Engineer: Which surface does this antibody Fv cover on the lactose/cellobiose-specific PTS IIB subunit of Anaerofustis stercorihominis?

Target: MSKHINIVVSCGTGMATSTIVEQEIKQILKEENINASIIKCSTMALDSNLENADVVFLSTNYKLPDTVKWMSVFSLISGINEDEERDKIRKLLHEVSDS

Starting heavy and light chains: VH: QVQLVQSGAEVKKPGASVKVSCKASGYTSSYLIINWVRQAPGQGLEWMGWISLRRGLTNYAQKVQGRVTMTADTSTSTAYMDLRSLRSDDTAVYYCAREFFPSGDDEEYGMDVWGQGTTVTVSS VL: DIVMTQTPLSLSVTPGQPASISCKSSQSVLEKNTFIEIYWYLQKPGQPPQLLIYEISKRFSGVPDRFSGSGSGTDFTLKISRVEAEDVGIYYCMQTNPTSMTFGQGTKVEIK

Analyst: It covers the target's Cys11 to Gly14 loop, the following helix from Met15 to Glu24, and neighbouring patches around Ser42, Asn61 and Ile77 to Glu82. Numbering is sequential along each chain. Binder residues are marked heavy or light, and the others belong to the target. All structures and binding effects here come from computation, not measurement.

Engineer: Each round edits the best design so far, the template. First is light Thr34Ile, where the CDR-L1 threonine grazes Ser42. How does it affect the bound state?

Analyst: The predicted bound state is essentially unaltered, so the template stands. Isoleucine finds no lasting contact, suggesting this position contributes little.

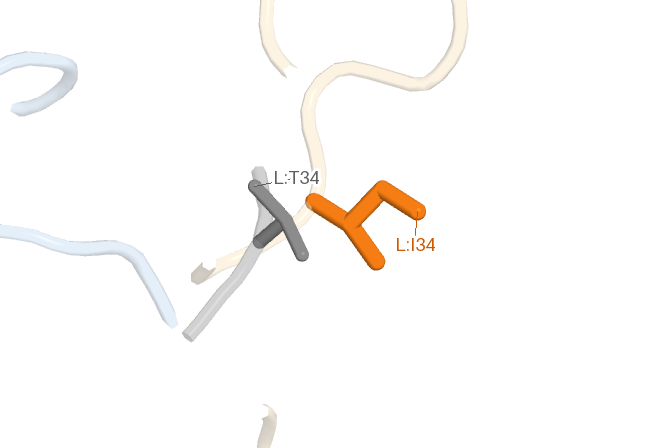
Light Thr34Ile has no target residue near enough to draw; close-ups show old side chains in gray, new ones in orange and target residues in blue. Dashes in these pictures mark polar contacts in a single prediction; the discussion ignores those that don't recur across predictions.

Engineer: Heavy Asn59 in CDR-H2 just brushes Met15. Does Asn59Tyr help or hurt?

Analyst: Neither, in the prediction, and asparagine stays. The larger ring also only brushes Met15.

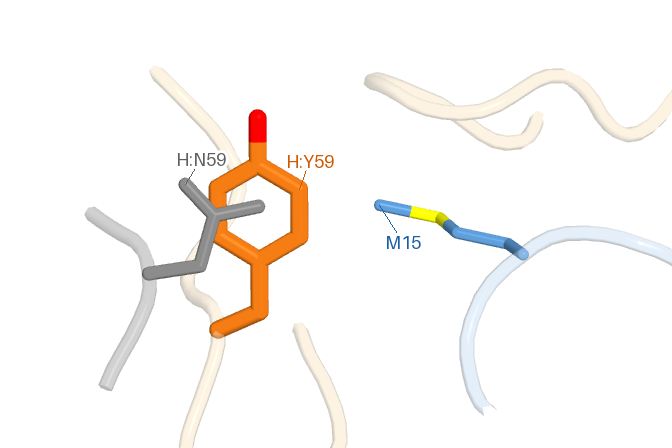
Heavy Asn59Tyr is shown with target Met15.

Engineer: Heavy Glu108 in CDR-H3 lies against Gly12 and hydrogen-bonds to Thr17 and the backbone of Thr13 and Gly14. Light Glu37 in CDR-L1 skims Thr13. For heavy Glu108Asp/light Glu37Val, is it keep, cut or indifferent?

Analyst: Keep; predicted binding improves, making this the template. Aspartate retains only the Thr13 hydrogen bond, but both new residues now rest against Thr13. A shorter acid may fit this loop better, and valine removes a second negative charge nearby. Neither replacement can be credited alone.

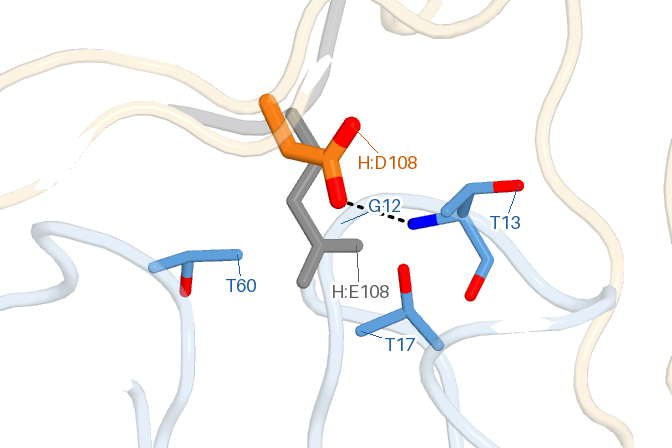
Heavy Glu108Asp is shown with target Gly12, Thr13, Thr17 and Thr60, with the old binder laid onto the new pose.

Engineer: Heavy Tyr31 in CDR-H1 rests on Ser78. What does Tyr31Leu do to binding strength?

Analyst: Predicted strength decreases, so tyrosine stays. Leucine holds no stable contact, probably lacking the ring's reach and flat face.

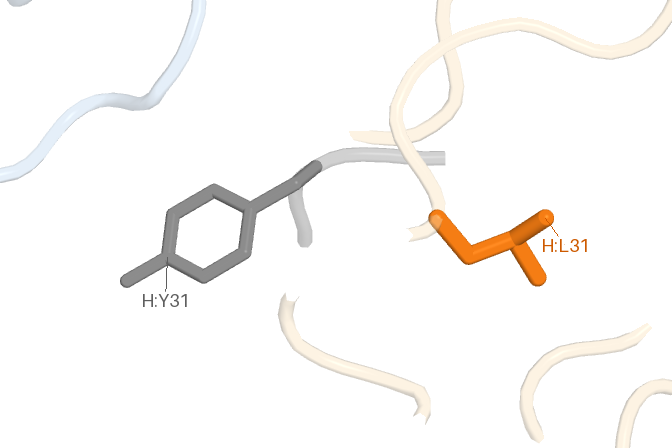
Heavy Tyr31Leu is shown with the old binder laid onto the new pose and no target residue near enough to draw.

Engineer: Besides that tyrosine on Ser78, heavy Trp50 in CDR-H2 covers Met15, Ala16 and Thr19. How does the bound state respond to heavy Tyr31Ile/Trp50Ile?

Analyst: It is predicted to be greatly destabilised, and the pair is dropped. No reliable pose emerges, so new contacts cannot be described. Losing both aromatic rings may remove too much packing surface.

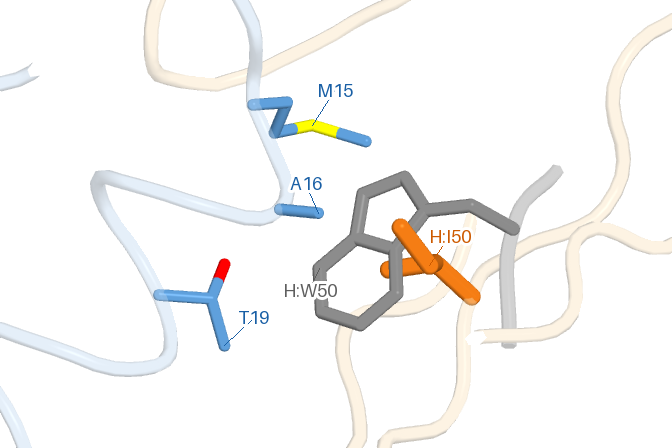
Heavy Trp50Ile is shown with target Met15, Ala16 and Thr19.

Engineer: Does heavy Trp50Leu alone, replacing the ring over those three helix residues, help or hurt?

Analyst: It hurts predicted binding, so tryptophan stays. Leucine reaches only Ala16 and the pose shifts. Neighbours gain contacts, but heavy Arg55 loses its hydrogen bond to Leu76, and light Phe35 leaves Lys40 and Cys41. The broad indole seems to seat the binder on the helix.

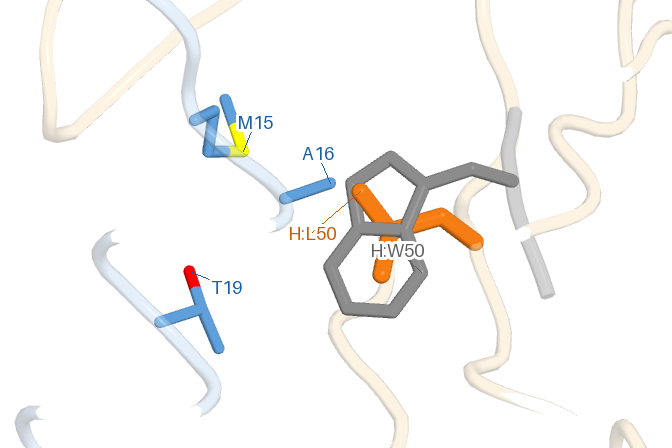
Heavy Trp50Leu is shown with target Met15, Ala16 and Thr19.

Engineer: Light Ser100 in CDR-L3 grazes Met15. What is your call on Ser100Ala?

Analyst: Indifferent; computed binding is about flat, and serine remains. Alanine grazes Met15 too, so the hydroxyl appears dispensable.

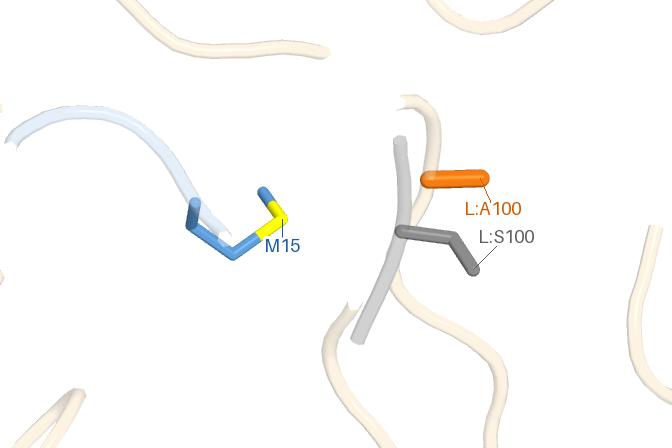
Light Ser100Ala is shown with target Met15.

Engineer: Heavy Arg54 in CDR-H2 forms a salt bridge with Glu82. How does Arg54Gly affect binding strength?

Analyst: It is expected to fall, so arginine stays. Glycine merely skims Ser78. New backbone hydrogen bonds to Gly14 and Met15 elsewhere apparently cannot repay the lost charge pair.

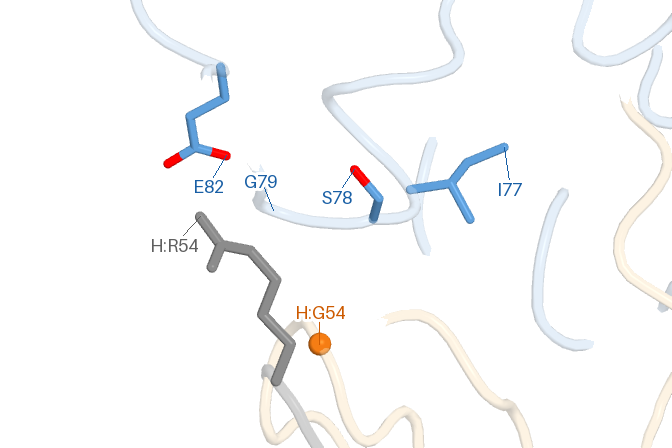
Heavy Arg54Gly is shown with target Ile77, Ser78, Gly79 and Glu82.

Engineer: In CDR-L3, light Thr96 sits against Met15, which light Ser100 brushes. What does Thr96Met/Ser100Arg do to the bound state?

Analyst: The modelled complex is destabilised, and the template stands. Both positions touch Met15 much as before, and hydrogen bonds even appear elsewhere. The contacts neither explain the loss nor single out a replacement.

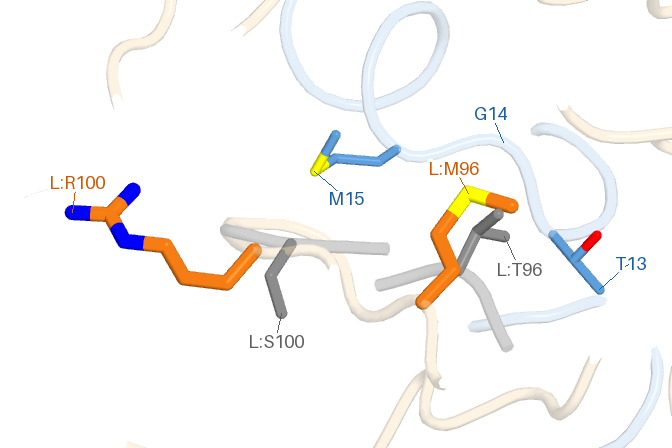
Light Thr96Met/Ser100Arg is shown with target Thr13, Gly14 and Met15.

Engineer: In CDR-H2, heavy Ser52 grazes Ile20. Heavy Arg55, though near the like-charged Arg86, forms salt bridges with Glu24 and Glu82 and hydrogen-bonds to the Leu76 backbone. Does Ser52Val/Arg55His help or hurt?

Analyst: It is predicted to hurt, and both are discarded. Valine settles against Ile20, but histidine, shorter and mostly neutral, only skims Ile20 and Glu24. The lost salt bridges are the likely cause, though neither replacement is isolated.

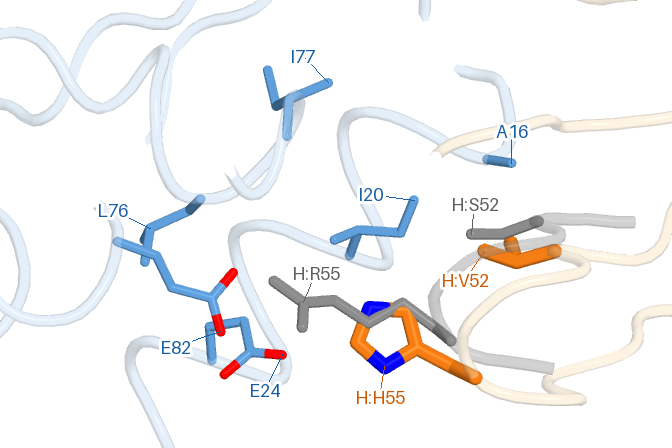
Heavy Ser52Val/Arg55His is shown with target Ala16, Ile20, Glu24, Leu76, Ile77 and Glu82.

Engineer: Heavy Phe101 in CDR-H3 contacts Thr17, Ser59, Phe74 and Ile77. Keep, cut or indifferent on Phe101Val?

Analyst: Keep; modelled binding improves, giving a new template. Valine retains all but Ser59, whose new partner is the backbone of heavy Pro102, through a hydrogen bond. Heavy Trp50 also reaches Ile20, and heavy Arg54 reaches Ser78. A smaller hydrophobe may let the loops sit closer.

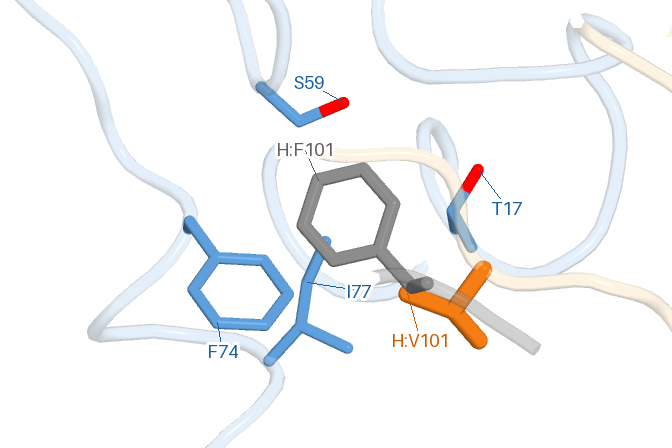
Heavy Phe101Val is shown with target Thr17, Ser59, Phe74 and Ile77.

Engineer: Heavy Glu99 in CDR-H3 lies against Met15 and Ala16, hydrogen-bonding to the latter's backbone. Light Asn97 in CDR-L3 brushes Gly14 and Met15. What happens to binding strength with heavy Glu99Leu/light Asn97Gly?

Analyst: Predicted strength drops sharply, so neither is kept. Leucine only grazes Ala16, glycine only grazes Met15, and heavy Val101 loses Phe74 and Ile77. An acid plausibly suits the exposed backbone amides at the helix's start, though glycine may also loosen its own loop.

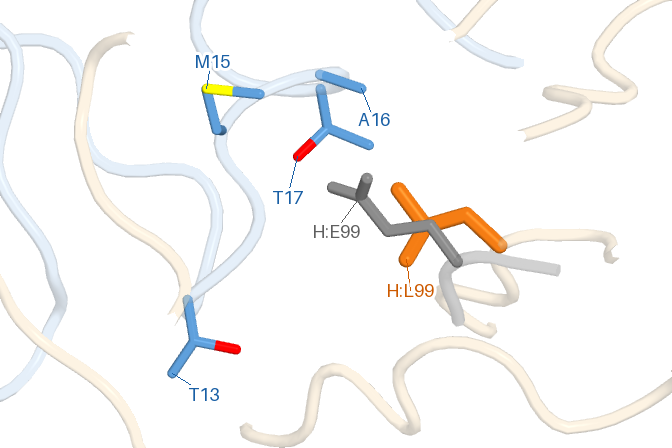
Heavy Glu99Leu is shown with target Thr13, Met15, Ala16 and Thr17.

Engineer: Heavy Gly110 in CDR-H3 skims Thr13. How does Gly110Ser affect the bound state?

Analyst: It is computed to be less stable, so glycine stays. Serine makes no lasting contact, heavy Glu99 leaves Ala16, and heavy Pro102 loses its bond to Ser59. Even a small side chain may distort this loop.

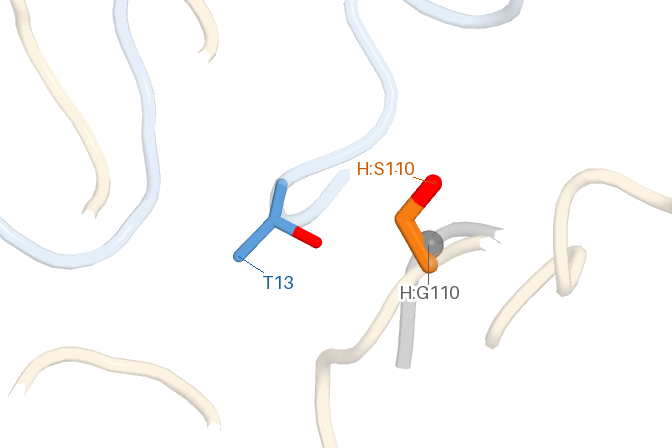
Heavy Gly110Ser is shown with target Thr13.

Engineer: Light Pro98 in CDR-L3 rests on Lys40. Does Pro98Tyr help or hurt?

Analyst: Neither, by prediction, and proline stays. Tyrosine touches Thr13, Gly14, Ser18 and Lys40 through Ser42, with hydrogen bonds involving Gly12 and Lys40. However, heavy Ile33 and Trp50 lose Ile20, so gains and losses may cancel.

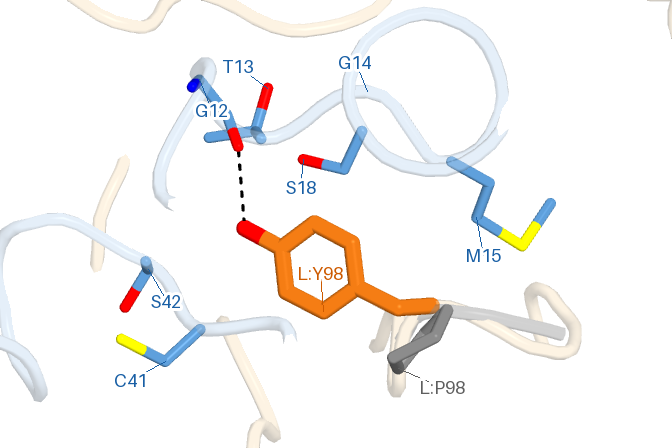
Light Pro98Tyr is shown with target Gly12 to Met15, Ser18, Cys41 and Ser42.

Engineer: Light Thr96 sits against Met15. What is your call on Thr96Ile?

Analyst: Keep; predicted binding improves, and this becomes the template. Isoleucine stays on Met15, joined by heavy Trp50. Light Phe35 gains Met44 and heavy Asp105 settles against Asn61, although heavy Glu99 loses Ala16 and heavy Val101 loses Ile77. Isoleucine keeps threonine's branching without its hydroxyl, which probably suits a methionine partner. The earlier methionine here was unbranched, but came with another replacement.

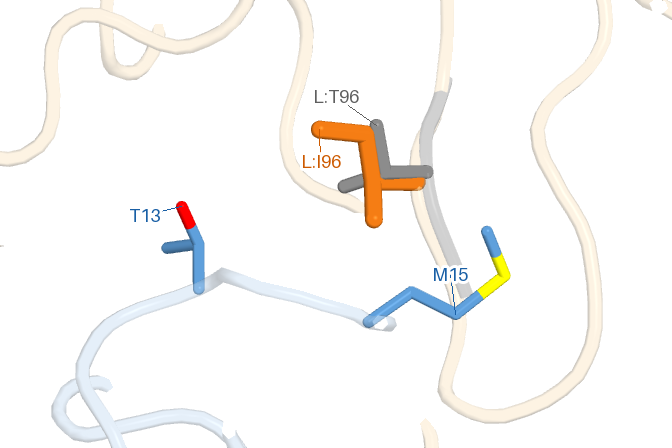
Light Thr96Ile is shown with target Thr13 and Met15.

Engineer: Heavy Asp105 in CDR-H3 lies against Asn61 and hydrogen-bonds to it. What does Asp105Gly do to binding strength?

Analyst: It falls steeply in the prediction, so aspartate stays. Glycine only brushes Thr60 and Asn61, and heavy Trp50 loses Met15. The replacement probably removes an anchor while making the loop floppier.

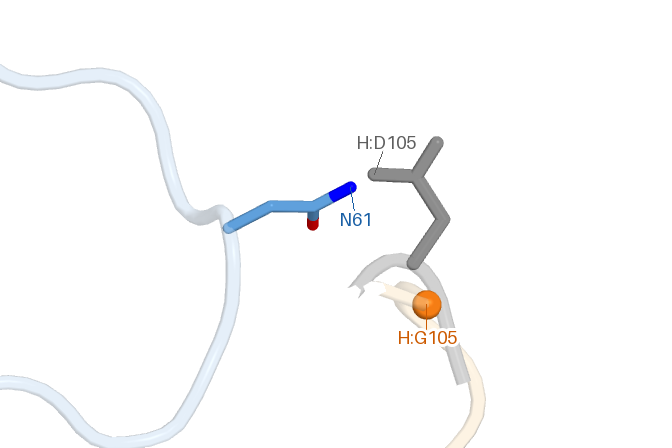
Heavy Asp105Gly is shown with target Asn61.

Engineer: Which design comes out best overall?

Analyst: The one carrying heavy Phe101Val/Glu108Asp and light Glu37Val/Thr96Ile. Its predicted binding is far better than the start's, with a confidently modelled interface.

Final heavy and light chains: VH: QVQLVQSGAEVKKPGASVKVSCKASGYTSSYLIINWVRQAPGQGLEWMGWISLRRGLTNYAQKVQGRVTMTADTSTSTAYMDLRSLRSDDTAVYYCAREFVPSGDDEDYGMDVWGQGTTVTVSS VL: DIVMTQTPLSLSVTPGQPASISCKSSQSVLEKNTFIVIYWYLQKPGQPPQLLIYEISKRFSGVPDRFSGSGSGTDFTLKISRVEAEDVGIYYCMQINPTSMTFGQGTKVEIK

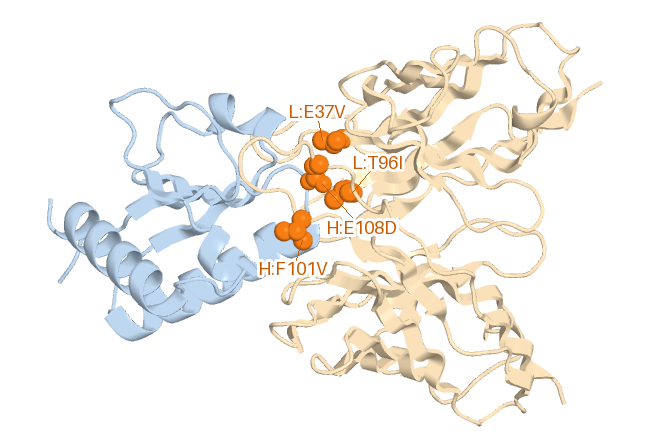
The whole final complex shows the target in pale blue, the binder in pale orange and side chains differing from the start as orange spheres.

Engineer: What does this target want from a binder?

Analyst: The predictions favor a hydrophobic surround for Met15, formed by heavy Trp47 and Trp50 with light Ile96 and Met101. They favor broad rings at heavy 50 on the helix and heavy 31 by Ser78, but a compact hydrophobe at heavy 101 by Thr17 and Phe74. Arginines at heavy 54 and 55 complement Glu82 and Glu24, while aspartate at heavy 105 holds Asn61. At Thr13, heavy Asp108 and light Val37 are favored as a pair.

They argue against shrinking those rings, removing those charges or adding a side chain at heavy Gly110. Heavy Glu99 and light Asn97 are safest retained, although neither is a clear contact in the final model. The replacements at light 34, light 98 and heavy 59, and alanine at light 100, offer little predicted gain, even where they add contacts.